The target was a nitroreductase family deazaflavin-dependent oxidoreductase.

Target sequence: MPMPKWWGHVNKRVFNPLTMALGKSPVLIHVGRVSGATYRTPLDAHPVDGGYLFILVYGSGSDWVRNVLAAGGARLRVDGREVELAAPRLLGEAEAFRALSEEVTRPPRLLRITEFLRMDLVTA

Starting antibody Fv, numbered sequentially along each chain: VH: EVQLVESGGGLVQPGGSLRLSCAASGFTVSDYAIHWVRKAPGKGLEWVARINLQQGSTRYADSVKGRFTISADTSKNTAYLQMNSLRAEDTAVYYCSRPLSTSQPALAYWGQGTLVTVSS VL: DIQMTQSPSSLSASVGDRVTITCRASQDIYIYLAWYQEKPGKAPKLLIYSATKLQSGVPSRFSGSRSGTDFTLTISSLQPEDFATYYCQQSKKSPLTFGQGTKVEIK

This is the structural model for those sequences.
């Protein structure tokens, strides 16, 4: 059963239980596809060649993922700076782990997380 | 403050055994991988092993596989390297280390090392 | 296993010199390259991670670059405290291999 819609408006955080750390987590800055409002979501962002990869603990149906896909991008506060990301696209497990180091902590198999999102740094 | 303190080094004969400890503070060993890296006299750095409790996995360098076992005790916030069937070439300073983050595998935090000498 | 070929093995330089150290991976490691500084009797210190990113507390005279499987550490103006041994390390795939090291010595 889905959670009540009003609950999502109180705090639109996306928590990844494998990568959640107290303190200076990256923050995704995204625009609501319905509201047009700006939301800030603490999450892990895994650097990859030319961009960032996101492990979708709550799947591609989560509000922030849908917002990013609808807007065609987002901004990310990471390493004390803000970067612009574009070209969001979903990846399967095989493609995601080809891009990631074997040493990046992966979700437990029991969670059966099979969806990933890639976004590219906006350059020049 | 993140700290790692190695202990358990010493002089041991070939074929002997030794257990190194890596006491962690400022973080929980179940949240990050813990690595062992060694530096033998006159040689460069060599990665030895790592444990990742989040993934329930261990990895070993071929040079130590079957002889060394990495483990952790979360109640003591400590990782261990059990070294069996020791050889002269295992003589080194052994460091434990932790990655910068769960998404950044570069080894950012290091202990001061513990010396293992394997000699008759 | 991924081999990391580091060059040169040693170099002599003066304070103020620009120093360049290179590292080549035997296969694609993407951005998963780090640079470390080691001084006698001390643990290695992380300088650069993700090929180009400067670690907190490391002076801005240190920089890293990547071109394919070729990686470079540059010290733009060598200081007395920079005389040390430098290592690259790949962290794409186990085993996590180091280059053989580059000793930077006083000319």
């Amino acid at each position: 059963m889905p959670m009540p819609k009003w609950w999502g408006h109180v705090n639109k955080r996306v928590f990844n239980p494998l990568t959640m750390a107290l303190g200076k987590s990256p923050v995704l800055i995204h625009v609501g596809r319905v509201s047009g409002a700006t939301y800030r979501t603490p999450l892990d962002a895994h650097p990859v060649d030319g961009g960032y990869l996101f492990i979708l603990v709550y799947g591609s149906g989560s509000d922030w993922v849908r917002n990013v896909l609808a807007a065609g991008g987002a901004r990310l506060r990471v390493d004390g700076r803000e970067v612009e990301l574009a070209a969001p696209r979903l990846l399967g497990e095989a493609e995601a782990f080809r891009a990631l180091s074997e040493e990046v902590t992966r979700p437990p198999r029991l969670l059966r997380i099979t969806e990933f999102l890639r976004m590219d740094l906006v350059t020049a | 403050e993140v700290q790692l303190v190695e202990s358990g080094g010493g002089l041991v004969q070939p074929g002997g055994s030794l257990r190194l400890s890596c006491a962690a503070s400022g973080f929980t060993v179940s949240d990050y991988a813990i690595h062992w890296v060694r530096k033998a006299p006159g040689k460069g750095l060599e990665w030895v092993a790592r444990i990742n409790l989040q993934q329930g996995s261990t990895r070993y360098a071929d040079s130590v596989k079957g002889r060394f076992t990495i483990s952790a005790d979360t109640s003591k916030n400590t990782a261990y390297l059990q070294m069996n069937s020791l050889r002269a070439e295992d003589t080194a300073v052994y460091y434990c280390s932790r990655p910068l983050s769960t998404s950044q595998p570069a080894l950012a935090y290091w202990g001061q090392g513990t010396l293992v000498t394997v000699s008759s | 296993d991924i081999q990391m070929t580091q060059s040169p093995s040693s170099l002599s330089a003066s304070v103020g010199d620009r120093v360049t150290i290179t590292c080549r991976a035997s296969q694609d490691i993407y951005i998963y390259l780090a640079w470390y500084q080691e001084k006698p009797g001390k643990a290695p210190k992380l300088l650069i991670y993700s090929a180009t990113k400067l670690q907190s507390g490391v002076p801005s005279r240190f920089s890293g670059s990547r071109s394919g499987t070729d990686f470079t550490l540059t010290i733009s103006s060598l200081q007395p405290e920079d005389f040390a041994t430098y290592y690259c390390q790949q962290s794409k795939k186990s085993p996590l291999t180091f280059g053989q090291g580059t000793k930077v010595e006083i000319k």

All structures and binding outcomes described here were computed rather than measured.

## Mutant 1

VL received serine in place of Tyr32, lysine in place of Ser94 and arginine in place of Leu96. The tyrosine had touched target Pro47, Leu100 and Ser101, the serine Glu102 and Glu103, and the leucine Glu103. With these substitutions applied, predicted binding was maintained, and the parent sequence was kept. VL Ser32 made little contact. VL Arg96 gained a salt bridge to target Glu103 as VH Arg50 lost its own, possibly an even exchange.

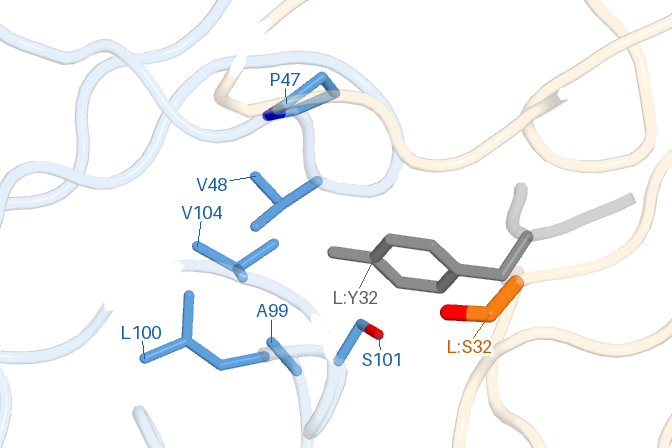
Serine (orange) in place of VL Tyr32 (gray), with target Pro47, Leu100 and Ser101 (blue). The close-ups each come from a single predicted structure, whose polar contacts are dashed; the discussion ignores those that don't recur across predictions.

## Mutant 2

Valine was put in place of VH Thr102, which had packed against target Thr105 and shared a backbone hydrogen bond with it. The prediction placed this mutant level with the parent sequence, which was retained. The packing disappeared, but the hydrogen bond, needing no particular side chain, survived.

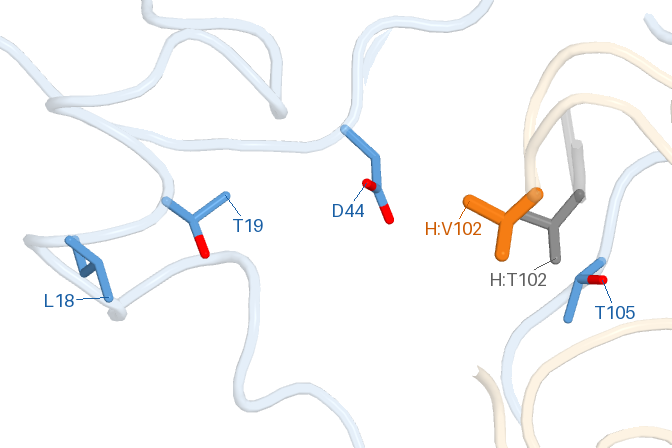
Valine in place of VH Thr102, with target Asp44 and Thr105.

## Mutant 3

Arginine in place of VH Tyr32, which had no stable contact, accompanied aspartate in place of VL Lys93, which had lain against target Glu102. The pair seemed not to matter for predicted binding and was dropped. VH Arg32 stayed unengaged. VL Asp93 brought a like charge near target Glu102, perhaps offset by that glutamate's new bonds to VH Arg59 and VL Ser94.

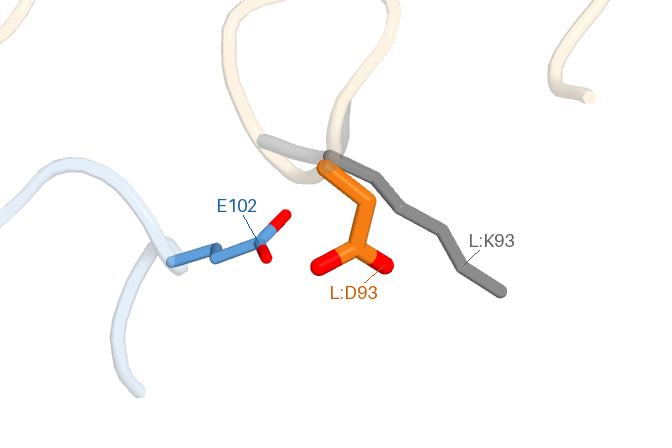
Aspartate in place of VL Lys93, with target Glu102.

## Mutant 4

Leucine was introduced in place of VL Tyr32, which had hydrogen-bonded to the target backbone at Pro47 and Ser101 and rested against Leu100 and Ser101. The complex was predicted to be more stable, and this became the parent sequence. Leucine touched only target Ser101. Elsewhere, VH Arg59 paired with target Glu102 and VL Tyr30 met target Arg98, while VH Thr102 and Pro105 lost contacts. These mixed changes did not clearly explain the gain.

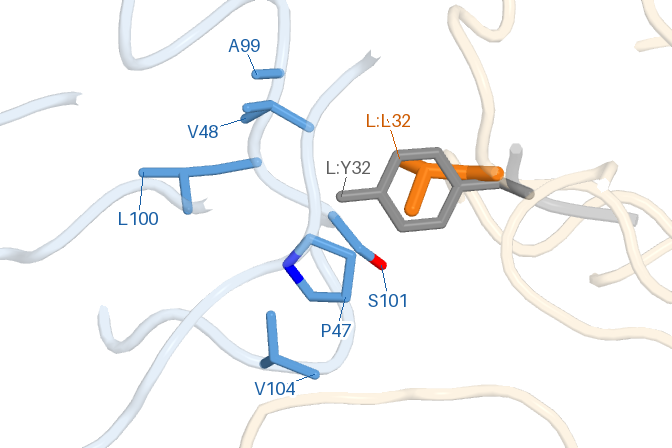
Leucine in place of VL Tyr32, with target Pro47, Leu100 and Ser101.

## Mutant 5

VH received tryptophan in place of Arg50, previously salt-bridged to target Glu103, and asparagine in place of Ser103, previously touching target Ala45 and His46. The mutant showed poorer predicted binding and was discarded. Asparagine preserved the serine's contacts, whereas tryptophan lay against target Glu102 and Glu103 without balancing their charge. The lost salt bridge was therefore the likelier cause.

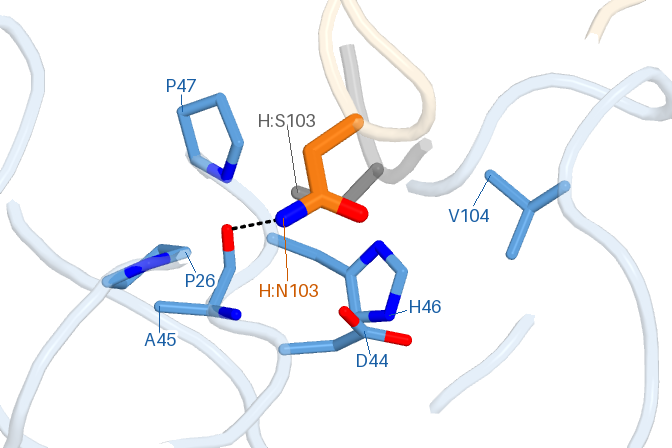
Asparagine in place of VH Ser103, with target Ala45 and His46.

## Mutant 6

Glycine in place of VH Arg59, a salt-bridge partner of target Glu102, was combined with phenylalanine in place of VL Leu96, which had touched target Glu103. With both applied, modelled binding held steady, and neither was adopted. Glycine made no contact, but phenylalanine reached both glutamates and VH Arg50 took over the bridge, which may have compensated.

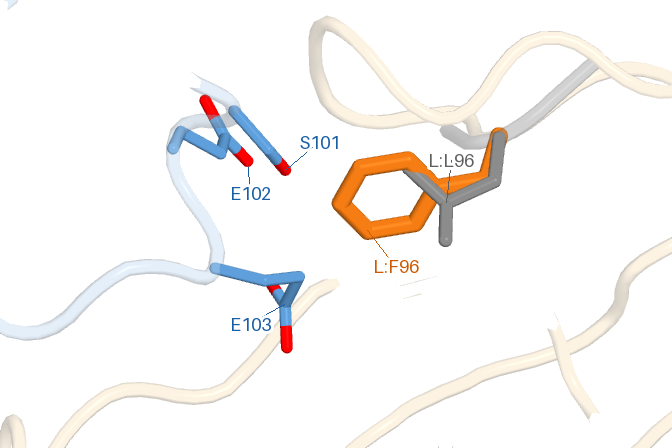
Phenylalanine in place of VL Leu96, with target Glu102 and Glu103.

## Mutant 7

This mutant carried glutamine in place of VH Leu100, which had grazed target Asp79, and threonine in place of VL Leu32, which had packed against target Ser101. It was computed to match the parent sequence and was set aside. Glutamine had no stable partner, threonine only brushed target Ser101, and VH Arg59 lost its salt bridge, suggesting that these contacts contributed little.

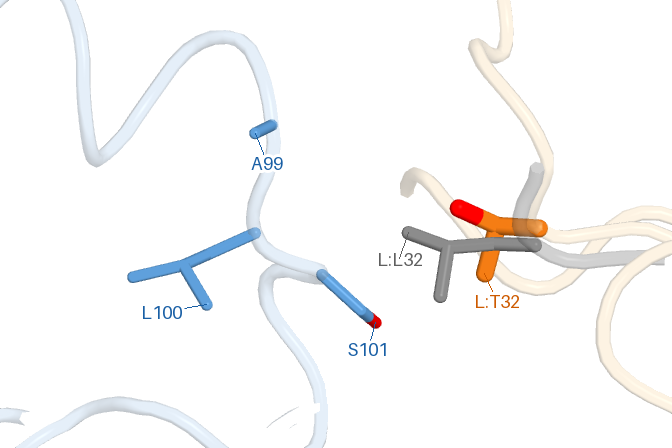
Threonine in place of VL Leu32, with target Ala99, Leu100 and Ser101.

## Mutant 8

VL received lysine in place of Ile31, which had covered target Pro47, Val48 and Asp49, and tyrosine in place of Lys53, which had hydrogen-bonded to target Tyr52. The pair appeared to hurt predicted binding and was rejected. VL Lys31 no longer packed against target Pro47, and VL Tyr53 only skimmed target Arg81 and Leu121. Reduced nonpolar contact with the proline was a plausible cause, although neither substitution was tested alone.

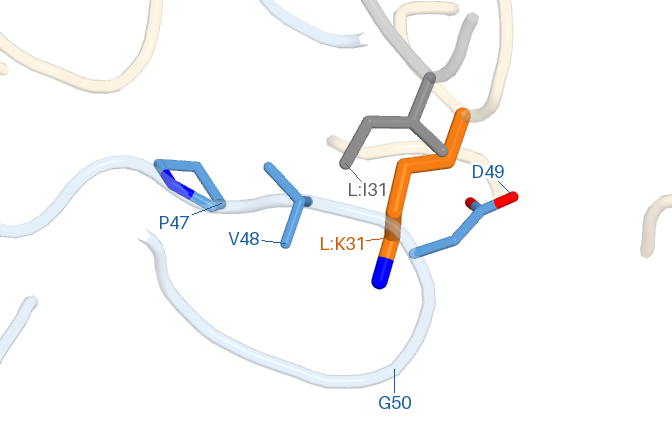
Lysine in place of VL Ile31, with target Pro47, Val48 and Asp49.

## Mutant 9

The substitutions were valine in place of VH Thr102, threonine in place of VH Ser103 and tyrosine in place of VL Leu32. The old residues had contacted target Asp44, Ala45 with His46, and Ser101, respectively. The complex was expected to be as stable as before, so the parent sequence stood. Valine engaged target Thr105, threonine spanned Asp44 to His46, and tyrosine met Leu100 and Ser101. Lost hydrogen bonds to target Asp44 and Ala45 may have cancelled these gains.

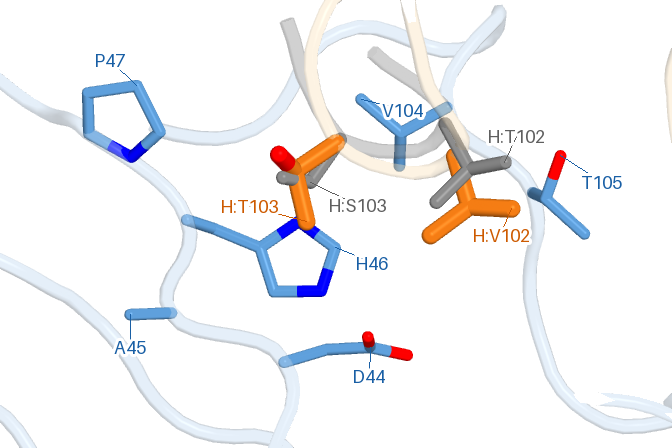
Valine and threonine in place of VH Thr102 and Ser103, with target Asp44, His46 and Thr105.

## Mutant 10

Tyrosine was put in place of VL Ser91, whose backbone had hydrogen-bonded to target Ser101. The mutant showed unchanged predicted binding and was not kept. The bond persisted and the ring added no target contact, which probably explained the tolerance.

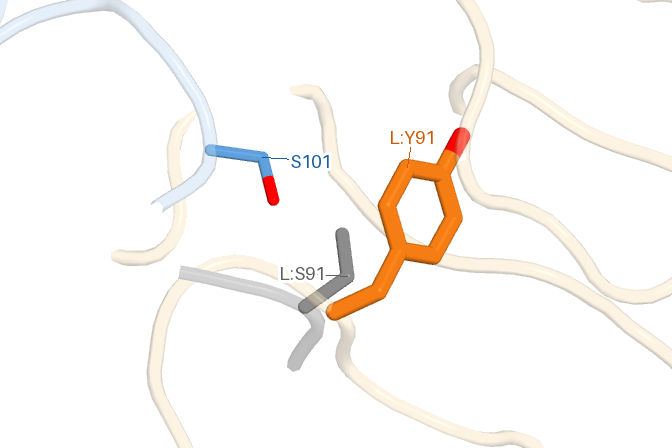
Tyrosine in place of VL Ser91, with target Ser101.

## Mutant 11

This mutant combined serine in place of VH Arg50, methionine in place of VH Ser103 and phenylalanine in place of VL Asp28. The arginine and aspartate had formed salt bridges with target Glu103 and Arg98, respectively, and the original serine had touched target Ala45 and His46. With all three applied, predicted binding was reduced, and the parent sequence remained. Both residues' bridges vanished, and methionine packed more widely but lost the hydrogen bond to target Ala45. These polar losses probably outweighed a new bridge between VH Arg59 and target Glu103.

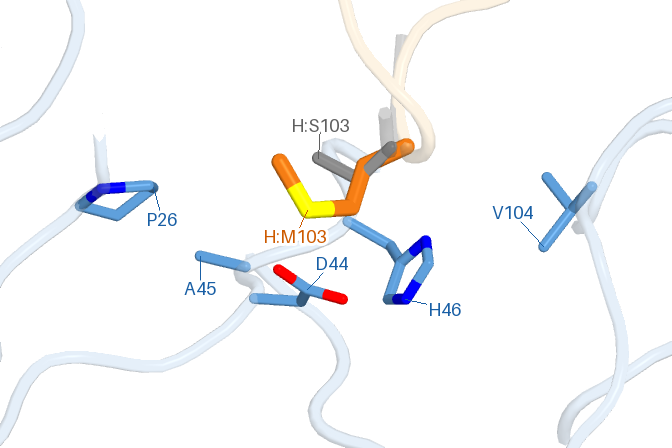
Methionine in place of VH Ser103, with target Pro26, Asp44, Ala45 and His46.

## Mutant 12

Valine in place of VH Leu100, marginally touching target Asp79, was paired with glycine in place of VL Asp28, the partner of target Arg98. The calculation ranked the mutant alongside the parent sequence, which was retained. Neither new residue contacted the target, implying that this salt bridge was dispensable and unlikely to explain mutant 11.

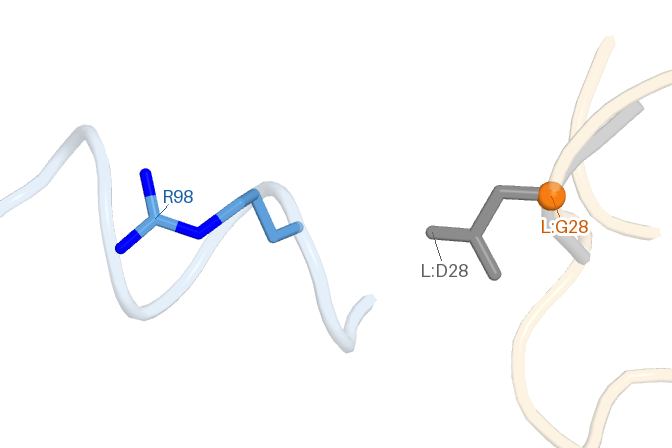
Glycine in place of VL Asp28, with target Arg98.

## Mutant 13

Serine was introduced in place of VH Thr28, which lacked a stable contact, and leucine in place of VL Lys53, which had bonded to target Tyr52. The pair seemed to help predicted binding and entered the parent sequence. VH Ser28 remained unengaged, while VL Leu53 settled against target Pro47. This nonpolar contact was the likelier source of the gain, though it was not isolated.

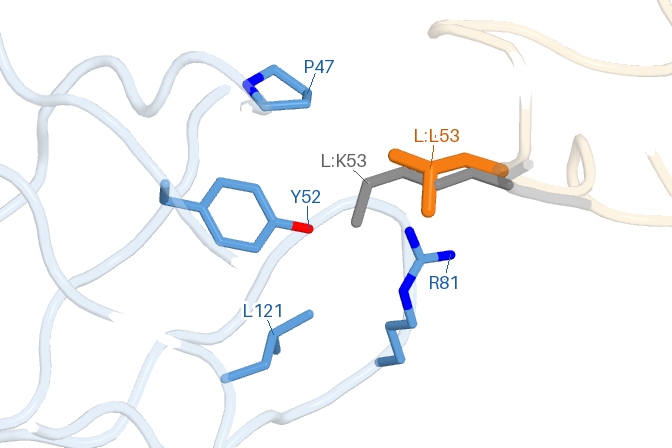
Leucine in place of VL Lys53, with target Pro47 and Tyr52.

## Mutant 14

Three earlier substitutions were combined: valine in place of VH Thr102, and tyrosine in place of both VL Leu32 and VL Ser91. The old residues had contacted target Asp44 (from VH) and Ser101 (from VL). The modelled complex was more stable, and all three were carried forward. The binder shifted on the target, with VL Tyr32 hydrogen-bonding to the backbone of target Pro47 and Ala99 and packing along Ala99 to Ser101. VL Tyr91 kept its backbone bond, and VH Val102 made only glancing contacts. Since none had helped before, the gain may have depended on their combination or on the altered parent sequence.

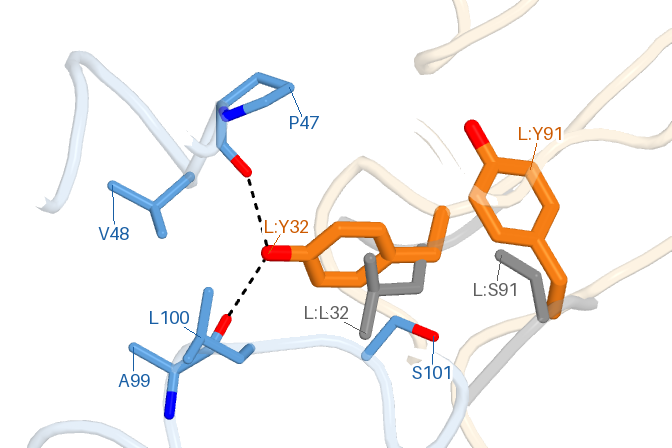
Tyrosines in place of VL Leu32 and Ser91, with target Pro47, Ala99 and Ser101.

## Mutant 15

VH received aspartate in place of Gln55, which had rested against target Thr105 and Arg106, and threonine in place of Ser103, which had touched target Ala45 and His46. The mutant showed better predicted binding and became the parent sequence. Aspartate touched only target Thr105. Threonine packed along target Asp44 to His46 and, unlike in mutant 9, preserved the hydrogen bond to Ala45. This fuller fit, or a new bond from VH Gln54 to target Arg13, may have helped, but the two substitutions' effects could not be separated.

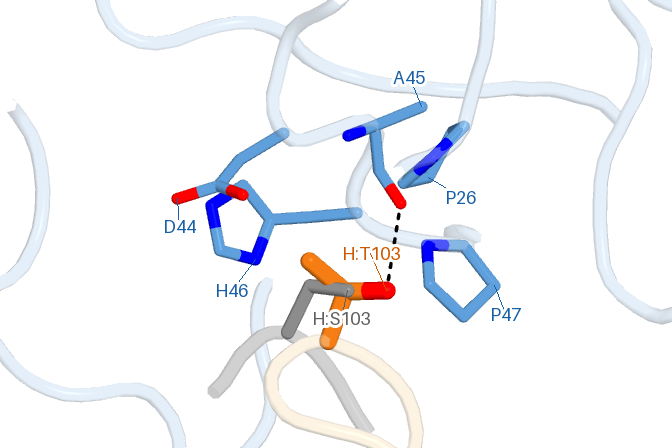
Threonine in place of VH Ser103, with target Asp44, Ala45 and His46.

## Final design

Mutant 15 was the best design, predicted to bind far better than the start. It carried VH Ser28, Asp55, Val102 and Thr103 and VL Leu53 and Tyr91, with VL Tyr32 restored.

Final sequence: VH: EVQLVESGGGLVQPGGSLRLSCAASGFSVSDYAIHWVRKAPGKGLEWVARINLQDGSTRYADSVKGRFTISADTSKNTAYLQMNSLRAEDTAVYYCSRPLSVTQPALAYWGQGTLVTVSS VL: DIQMTQSPSSLSASVGDRVTITCRASQDIYIYLAWYQEKPGKAPKLLIYSATLLQSGVPSRFSGSRSGTDFTLTISSLQPEDFATYYCQQYKKSPLTFGQGTKVEIK

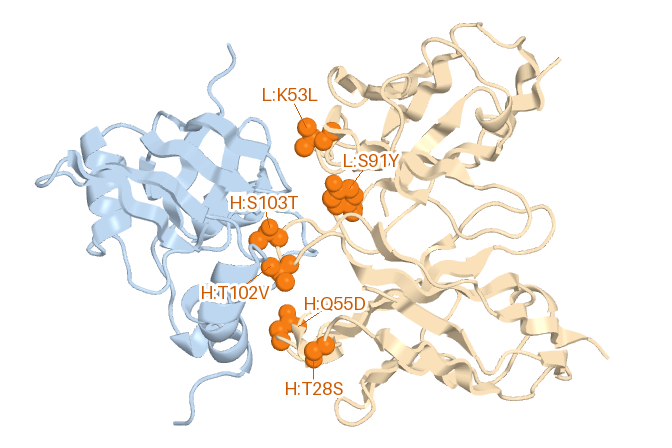
The final complex, with the target pale blue, the binder pale orange and side chains differing from the start as orange spheres.

The predictions favored a positive charge facing target Glu103, supplied by VH Arg50, and nonpolar side chains at VL 31 and 53 near target Pro47. They also favored a small residue at VH 103 that hydrogen-bonded to the backbone of target Ala45. At VL 32 the preference depended on context, with tyrosine suiting the final arrangement.

VL residues 91 to 94 held the target's Arg98 to Glu102 stretch largely through hydrogen bonds involving backbone atoms. Salt bridges from VL Arg66 to target Asp49 and from VH Asp31 to target Lys12 also featured, but were never varied. The changes to avoid, each seen only alongside others, were an uncharged residue at VH 50 and the pairing of lysine at VL 31 with tyrosine at VL 53.